Interviewer: The target is the UPF0235 protein IPM54_15470 from Polyangiaceae, possibly just one domain of it, and the binder is a nanobody.

Target: MSQPPNSLPGEWDRLEVSERAGAVRFSVHVRPRSSRSAIIGVRDGSLDVALTSPPAEGAANDELRKLLARAFEVTRRDVNIIVGLASRSKLIEINGITPALVRELLSKAKR

Starting design: QVQLVESGGGLVQAGGSLRLACIASGRTSSIDLVAWFRQAPGKEREFVAAIRWDGDFTYYGESVKGRFTISRDNAKNTVYLQMNRLKPEDTAVYFCAALEKGRRGSDELTLFGFWGQGTQVTVSS

Computed backbone of the complex, before any changes:
């Protein structure tokens, strides 16, 4: 059977990504208390993410790092929350990937 | 060592504008990001905006997006926060902070290693 597409053309291009010295930065909007831990799509230039954790900062942040590390095939040490530790809107930095690879891996992870 | 000094705070009517400045000195080549935070009485310190010291990256908190603009003049080692359409809810002490290249941490206050003393912004209704 053919695999369904992971995203529509252009969805992941709407994610606003910046690059610096072998790392990328983008923002994330977190939906807590969801039924599953998943990358949903792009919302207003930010990555829209569902987490199962309650809104307590530590648990949700750990779940977010885990989800992103898997999606981008990096270690949890490579995923940093630069600002927004206590906020649903967070600025994320991921070491060891490029903007093009971000979009490629997002298409793959959503399947 | 990086030192940060804020200026430009004051009293302004709702709907008005102010421009804050953050002047950096010392080892400014070590700076990755400069950010503005604010703290109103009885509330937690809130992220406002950030700019990369040597690039074009900017990032804004949701409450100020579209109203505030962060910019930089590297010849003057200065980061500006242009605050337009000010509301009484913007009343706070505004702090400038710097993130060093390669710094890691689990808390914004420890992650941003250098802080100014703050400048008061008061928006009257």
């Amino acid at each position: 059977m053919s695999q369904p597409p992971n995203s529509l053309p252009g969805e992941w291009d709407r994610l606003e990504v910046s690059e610096r010295a072998g790392a990328v930065r983008f923002s994330v909007h977190v939906r807590p208390r969801s039924s599953r831990s998943a990358i949903i799509g792009v919302r207003d230039g930010s990555l829209d993410v569902a987490l199962t954790s309650p809104p307590a900062e530590g648990a949700a942040n750990d779940e977010l790092r885990k989800l992103l590390a898997r999606a981008f095939e990096v270690t949890r040490r490579d995923v940093n929350i630069i600002v927004g530790l206590a906020s649903r809107s967070k600025l994320i930095e991921i070491n060891g990937i490029t903007p093009a690879l971000v979009r490629e891996l997002l298409s793959k992870a959503k399947r | 060592q990086v030192q940060l000094v804020e200026s430009g705070g004051g009293l302004v009517q709702a709907g008005g504008s102010l421009r804050l400045a953050c002047i950096a000195s010392g080892r400014t080549s070590s700076i990755d990001l400069v950010a503005w935070f604010r703290q109103a009485p009885g509330k937690e310190r809130e992220f406002v905006a950030a700019i990369r010291w040597d690039g074009d990256f900017t990032y804004y908190g949701e409450s100020v997006k579209g109203r505030f603009t962060i910019s930089r003049d590297n010849a003057k080692n200065t980061v500006y926060l242009q605050m337009n359409r000010l509301k009484p809810e913007d009343t706070a002490v505004y702090f400038c902070a710097a993130l060093e290249k390669g710094r890691r941490g689990s808390d914004e206050l420890t992650l941003f290693g250098f802080w100014g003393q703050g400048t008061q912004v008061t928006v009257s209704s």

How does this design sit?

Designer: Against the target's strands and an adjoining loop. Numbering each chain sequentially, the binder's D32 in CDR1 forms salt bridges with the target's R20 and R25. In CDR2, F57 and Y59 cover the target's L91. Framework F47 and CDR3 residues E108, L111 and F112 gather around the target's I82 to L85. All structures and binding changes here are computed, and none is confirmed by measurement.

Interviewer: How do the binder mutations R to W at position 52, R to D at 104 and S to V at 106 alter recognition?

Designer: Predicted recognition is about unchanged, so the baseline, the best design so far, stays. W52 lies against the target's S18, R20 and R25, removing a positive charge near R20 but losing a hydrogen bond to the E19 backbone. D104 gives up hydrogen bonds to the target's R77 and N80, and V106 makes only glancing contact. Gains and losses may cancel.

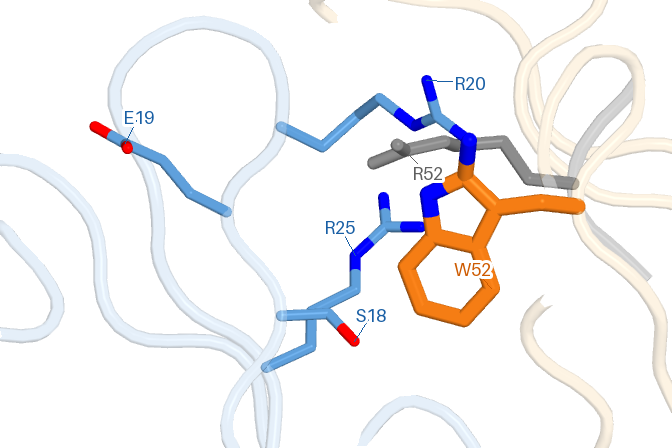
R to W at position 52 near the target's S18, E19, R20 and R25, with the old side chain gray, the new one orange and target residues blue. Each close-up shows one of several predicted models, with close polar atoms joined by dashes; a bond that most other predictions lack is treated as absent in the text.

Interviewer: How does K to Q at position 101 look for binding?

Designer: Unremarkable, with little predicted change, and it isn't kept. Either side chain at this CDR3 position merely brushes the target's R20.

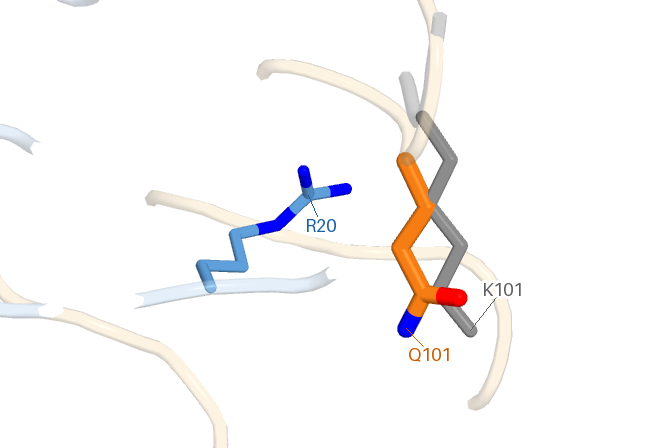
K to Q at position 101, beside the target's R20.

Interviewer: Does the variant with D to S at position 32, L to Y at 99 and E to D at 108 bind less well than the baseline?

Designer: Yes, far less well in the prediction, which finds no reliable placement. Serine cannot make D32's salt bridges, tyrosine adds bulk near the target's R25 and I82, and aspartate may fall short of the G84 backbone that E108 bonds to. Any of these could be responsible.

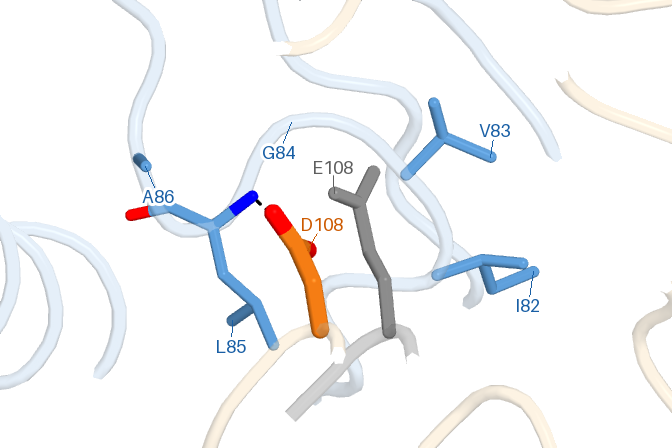
E to D at position 108, with the target's I82 to A86.

Interviewer: Does Y to Q at position 59 make it bind more tightly?

Designer: No, predicted binding is far weaker, and the docking becomes uncertain. Y59 spreads its ring over the target's S27, V83, K90 and L91. Polar, flexible glutamine is probably a poor cover for that partly hydrophobic patch.

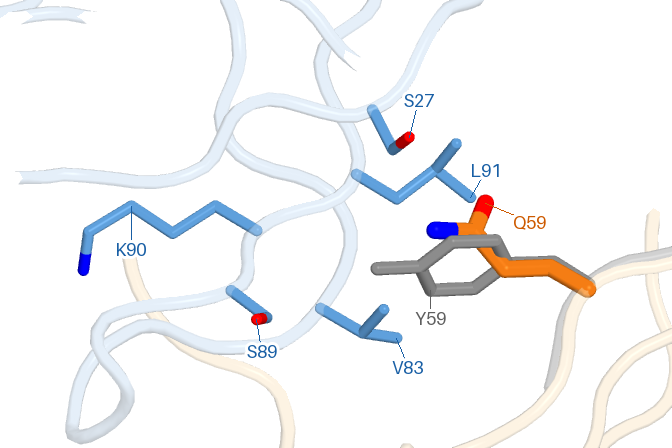
Y to Q at position 59, overlaid on the earlier pose, with the target's S27, V83, K90 and L91.

Interviewer: Is D to E at position 107 worth it?

Designer: Not for binding; no real change is expected. The longer side chain rests against the target's L85, which aspartate only grazes, but the baseline stays.

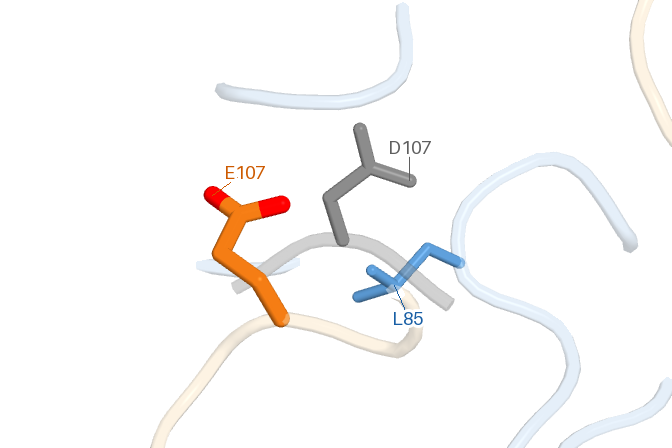
D to E at position 107, beside the target's L85.

Interviewer: What do R to K at position 52, D to L at 54 and L to M at 99 do to recognition?

Designer: Predicted recognition worsens sharply, with no dependable pose. Lysine keeps a positive charge near the target's R20 and may lose arginine's bond to E19. D54 and L99 have little target contact to lose, and the cause can't be singled out.

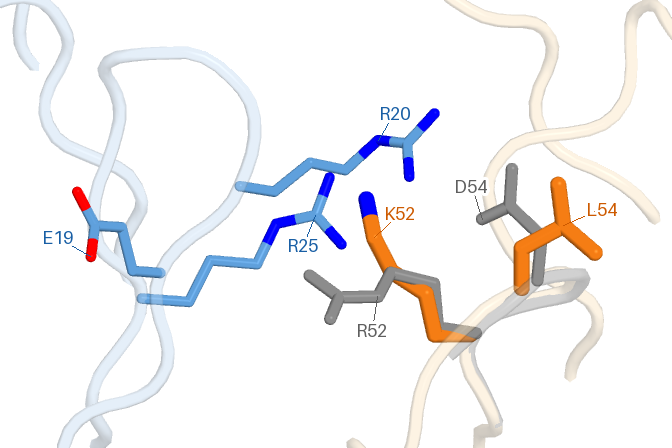
R to K at position 52 and D to L at 54, overlaid on the earlier pose, with the target's E19, R20 and R25.

Interviewer: How do L to Y at position 99, D to W at 107 and F to I at 112 look?

Designer: Very poor; predicted binding collapses and the placement is unresolved. Large rings arrive at two positions that only skim the target, while the ring against its V83 goes. Crowding or lost packing could explain it.

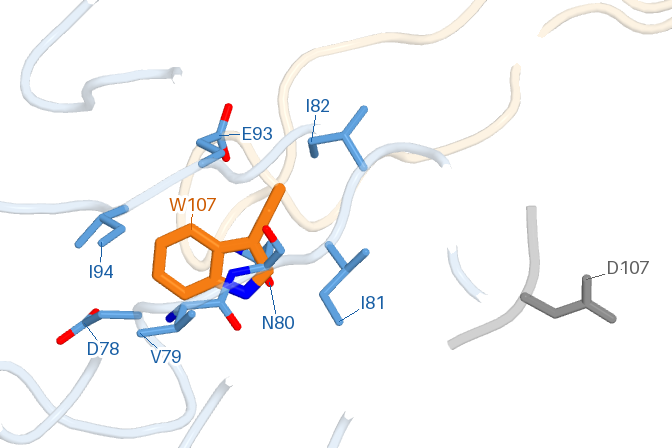
D to W at position 107, overlaid on the earlier pose, with the target's D78 to I82, E93 and I94.

Interviewer: Does the variant with L to Q at position 33 bind less well?

Designer: Yes, much less well by prediction, with no trustworthy arrangement. L33 in CDR1 leans on the target's R25. Arginine has a nonpolar stem, and leucine may suit that setting better than an amide does.

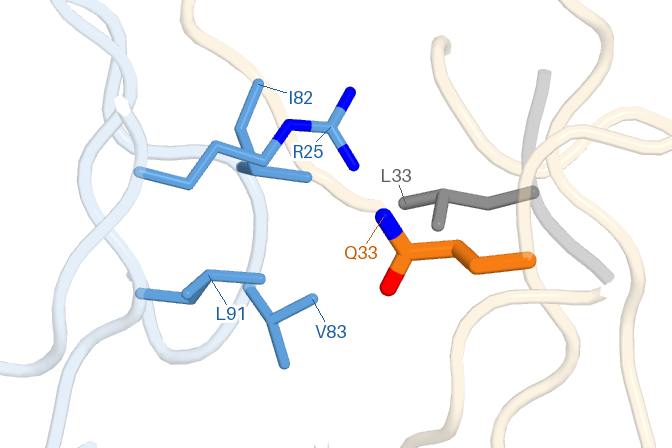
L to Q at position 33, with the target's R25, I82, V83 and L91.

Interviewer: Does R to E at position 52 give tighter binding than the baseline?

Designer: Yes, it is predicted to be tighter, and this becomes the baseline. R52 holds a positive charge beside the target's R20. Glutamate instead forms salt bridges with R20 and R25 and a hydrogen bond to S18. Turning repulsion into attraction seems to outweigh losing the E19 bond and Y59's contact with S27.

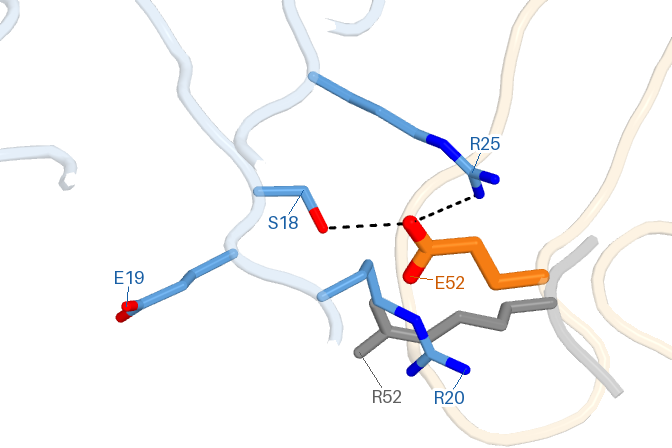
R to E at position 52, with the target's S18, E19, R20 and R25.

Interviewer: Are Y to R at position 59, R to Q at 104 and D to L at 107 worth making?

Designer: Probably not; binding is predicted to fall steeply, with no settled pose. A charge replaces the ring on the target's L91, R104's bond to the R77 backbone is at risk, and leucine arrives near L85. Position 59 is a suspect, given the glutamine result, but it isn't isolated here.

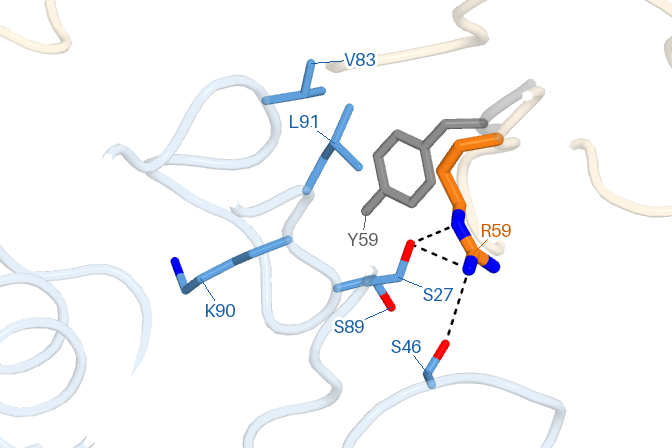
Y to R at position 59, with the target's S27, V83, K90 and L91.

Interviewer: How do Y to F at position 59, K to Y at 101 and S to G at 106 alter recognition?

Designer: Predicted recognition improves, and all three enter the baseline. Y59 rests only on the target's L91 at this stage, whereas F59 also reaches S27, V83, S89 and K90. Y101 lies against the target's R20 and hydrogen-bonds to it, where lysine has no lasting contact. G106 stays clear of the target. Elsewhere, the binder's D54 gains a salt bridge with R20, and F57 meets R25. No single mutation can take the credit.

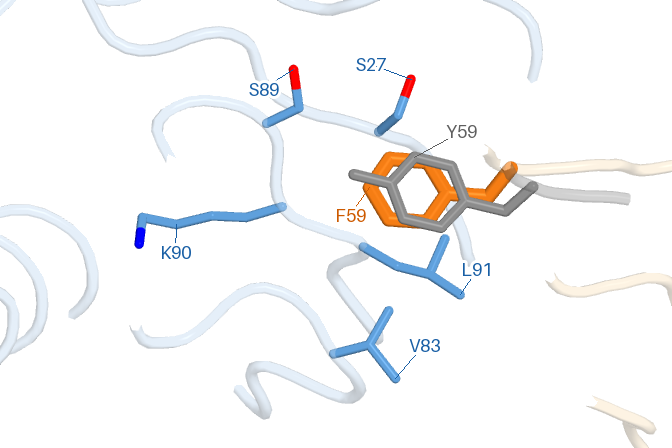
Y to F at position 59, with the target's S27, V83, S89, K90 and L91.

Interviewer: How does E to D at position 52 look?

Designer: Poor; predicted binding deteriorates, so glutamate stays. Aspartate keeps the bonds to the target's S18 and R25 but loses the R20 salt bridge, and F57 slips off R25. Reach appears to matter as well as charge.

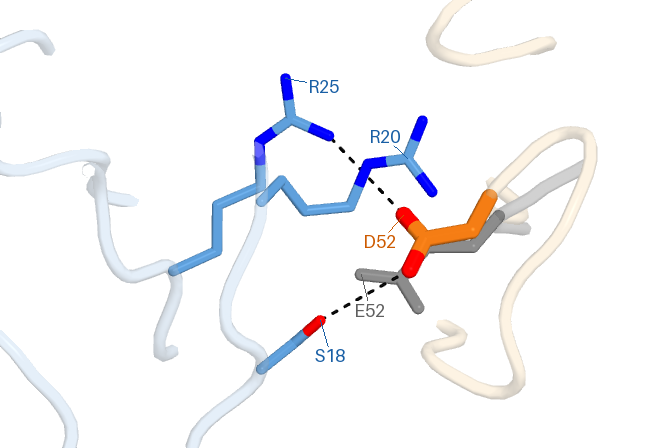
E to D at position 52, with the target's S18, R20 and R25.

Interviewer: Does the variant with D to E at position 32 bind less well?

Designer: Yes, far less well in the model. E32 still pairs with the target's R25 and remains near its like-charged E93, but the R20 salt bridge goes. Y101 also stops lying against R20, and F57 leaves R25. The extra length probably disturbs the fit around both arginines.

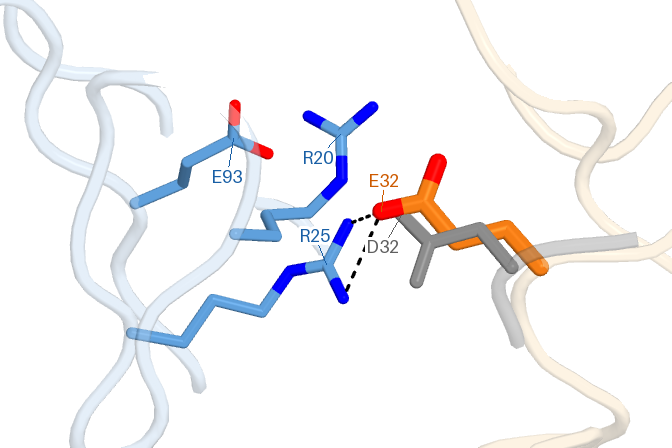
D to E at position 32, with the target's R20, R25 and E93.

Interviewer: With D to G at position 54, F to L at 57 and F to M at 59, does it bind more tightly?

Designer: No, less tightly, the prediction says. G54 trades a salt bridge with the target's R20 for a backbone hydrogen bond, and E52 loses its bridge to R20 too. L57 no longer reaches the target's E16 and F26, and M59 misses S27. Weaker charge pairing and reduced coverage may both contribute.

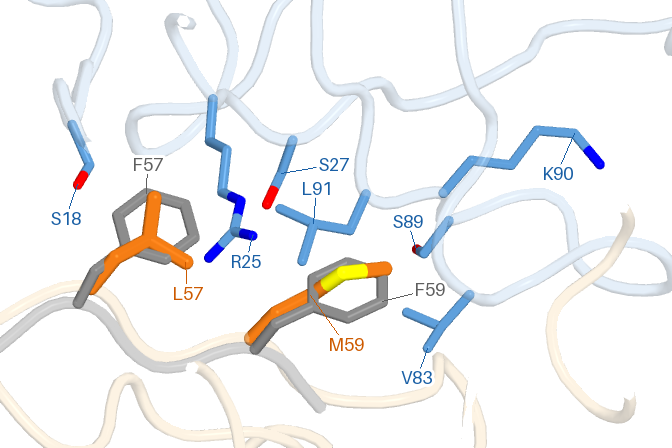
F to L at position 57 and F to M at 59, with the target's S18, R25, S27, V83 and L91.

Interviewer: What about E to D at position 52, F to Y at 59 and L to V at 111? Worth it?

Designer: Probably not; a drop in binding is predicted. D52 retains only its salt bridge to the target's R25, Y59 loses S89 and K90, and the shorter V111 scarcely reaches I82. Aspartate at 52 is already unfavorable alone, so the cost of the others is unclear.

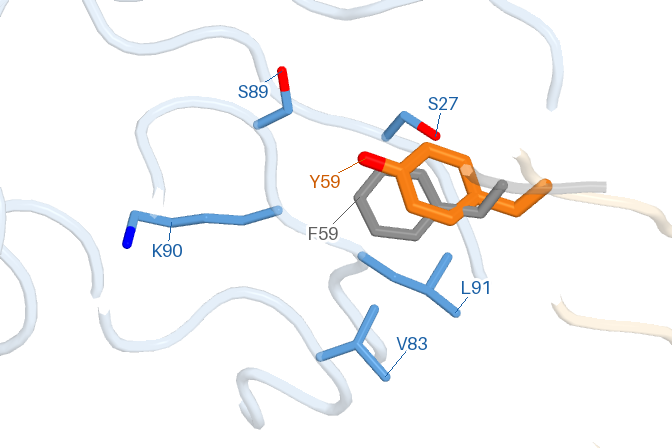
F to Y at position 59, with the target's S27, V83, S89, K90 and L91.

Interviewer: How does F to Y at position 57 affect recognition?

Designer: Predicted recognition is about the same, and phenylalanine stays. Tyrosine still covers the target's E16, S18 and L91, exchanging contact with R25 and F26 for a hydrogen bond to the S27 backbone. It looks like an even trade.

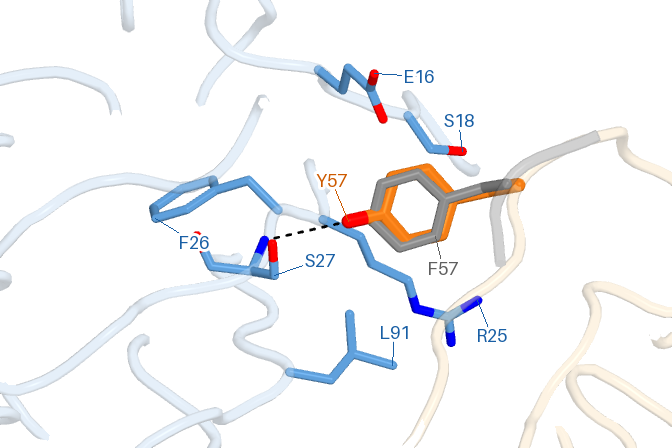
F to Y at position 57, with the target's E16, S18, R25, F26, S27 and L91.

Interviewer: And how does F to V at position 57 look?

Designer: Very poor, with a large predicted loss. Phenylalanine spans the target's E16, S18, R25, F26 and L91, while valine just grazes S18. The site seems to need a large side chain to fill it.

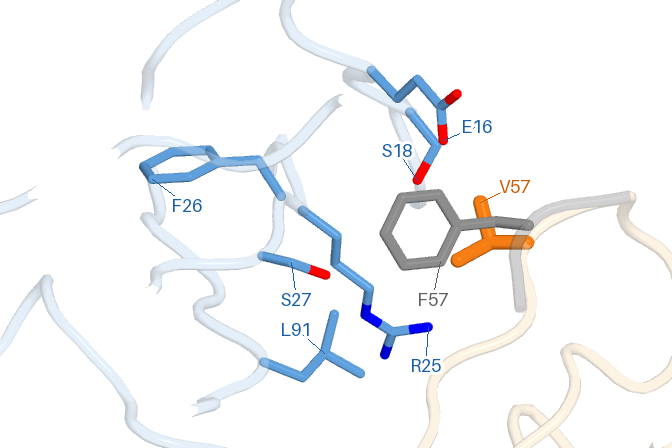
F to V at position 57, with the target's E16, S18, R25, F26 and L91.

Interviewer: Does the variant with F to Y at position 112 bind less well?

Designer: Yes, predicted binding is far weaker. Tyrosine gains a hydrogen bond to the target's I82 backbone but gives up the packing against V83, and F57 loses R25. Accommodating the hydroxyl may pull the ring off its hydrophobic seat.

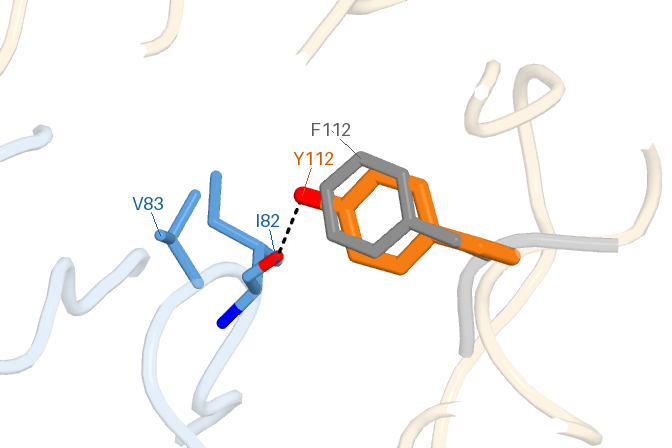
F to Y at position 112, with the old binder overlaid on the new pose and the target's I82 and V83.

Interviewer: Does G to S at position 55 give tighter binding?

Designer: Yes, tighter by prediction, and it is kept. Neither residue makes lasting contact with the target, so the contacts don't explain the gain. Serine might stiffen CDR2, but that is conjecture.

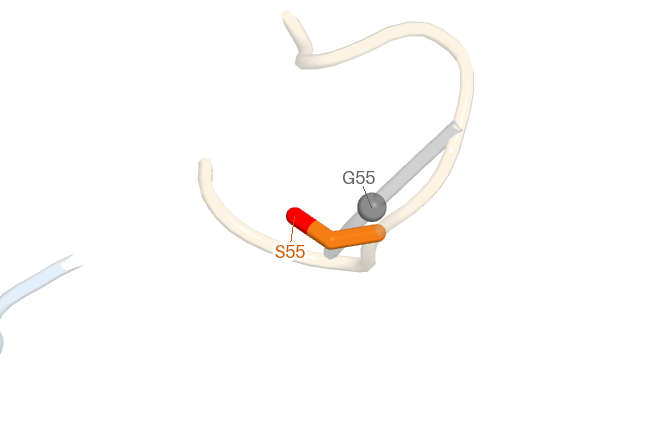
G to S at position 55, with no target residue close enough to be drawn.

Interviewer: Which design is best overall?

Designer: That last variant, predicted to bind far better than the start, with a confidently modelled interface. It carries R to E at position 52, G to S at 55, Y to F at 59, K to Y at 101 and S to G at 106.

Final design: QVQLVESGGGLVQAGGSLRLACIASGRTSSIDLVAWFRQAPGKEREFVAAIEWDSDFTFYGESVKGRFTISRDNAKNTVYLQMNRLKPEDTAVYFCAALEYGRRGGDELTLFGFWGQGTQVTVSS

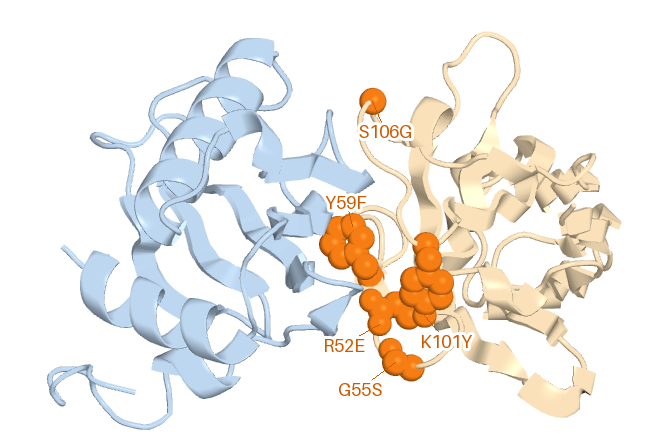
The final complex, with the target pale blue, the binder pale orange and side chains that differ from the start as orange spheres.

Interviewer: So what does this target want from a binder?

Designer: The predictions favor acids of the right length around the target's R20 and R25: aspartate at binder position 32 and glutamate at 52. D54 and Y101 also engage R20, though neither is tested alone.

They also favor broad nonpolar cover over the target's I82, V83 and L91. That means phenylalanine or tyrosine at 57, an aromatic ring at 59, with phenylalanine in the best design, and phenylalanine at 112, supported by F47 and L111. Leucine is preferred to glutamine at 33, and serine to glycine at 55.

They argue against a positive charge at 52, swapping the acids' lengths at 32 or 52, a small residue at 57, glutamine at 59, and a hydroxyl on the ring at 112, where a new hydrogen bond comes at the expense of packing.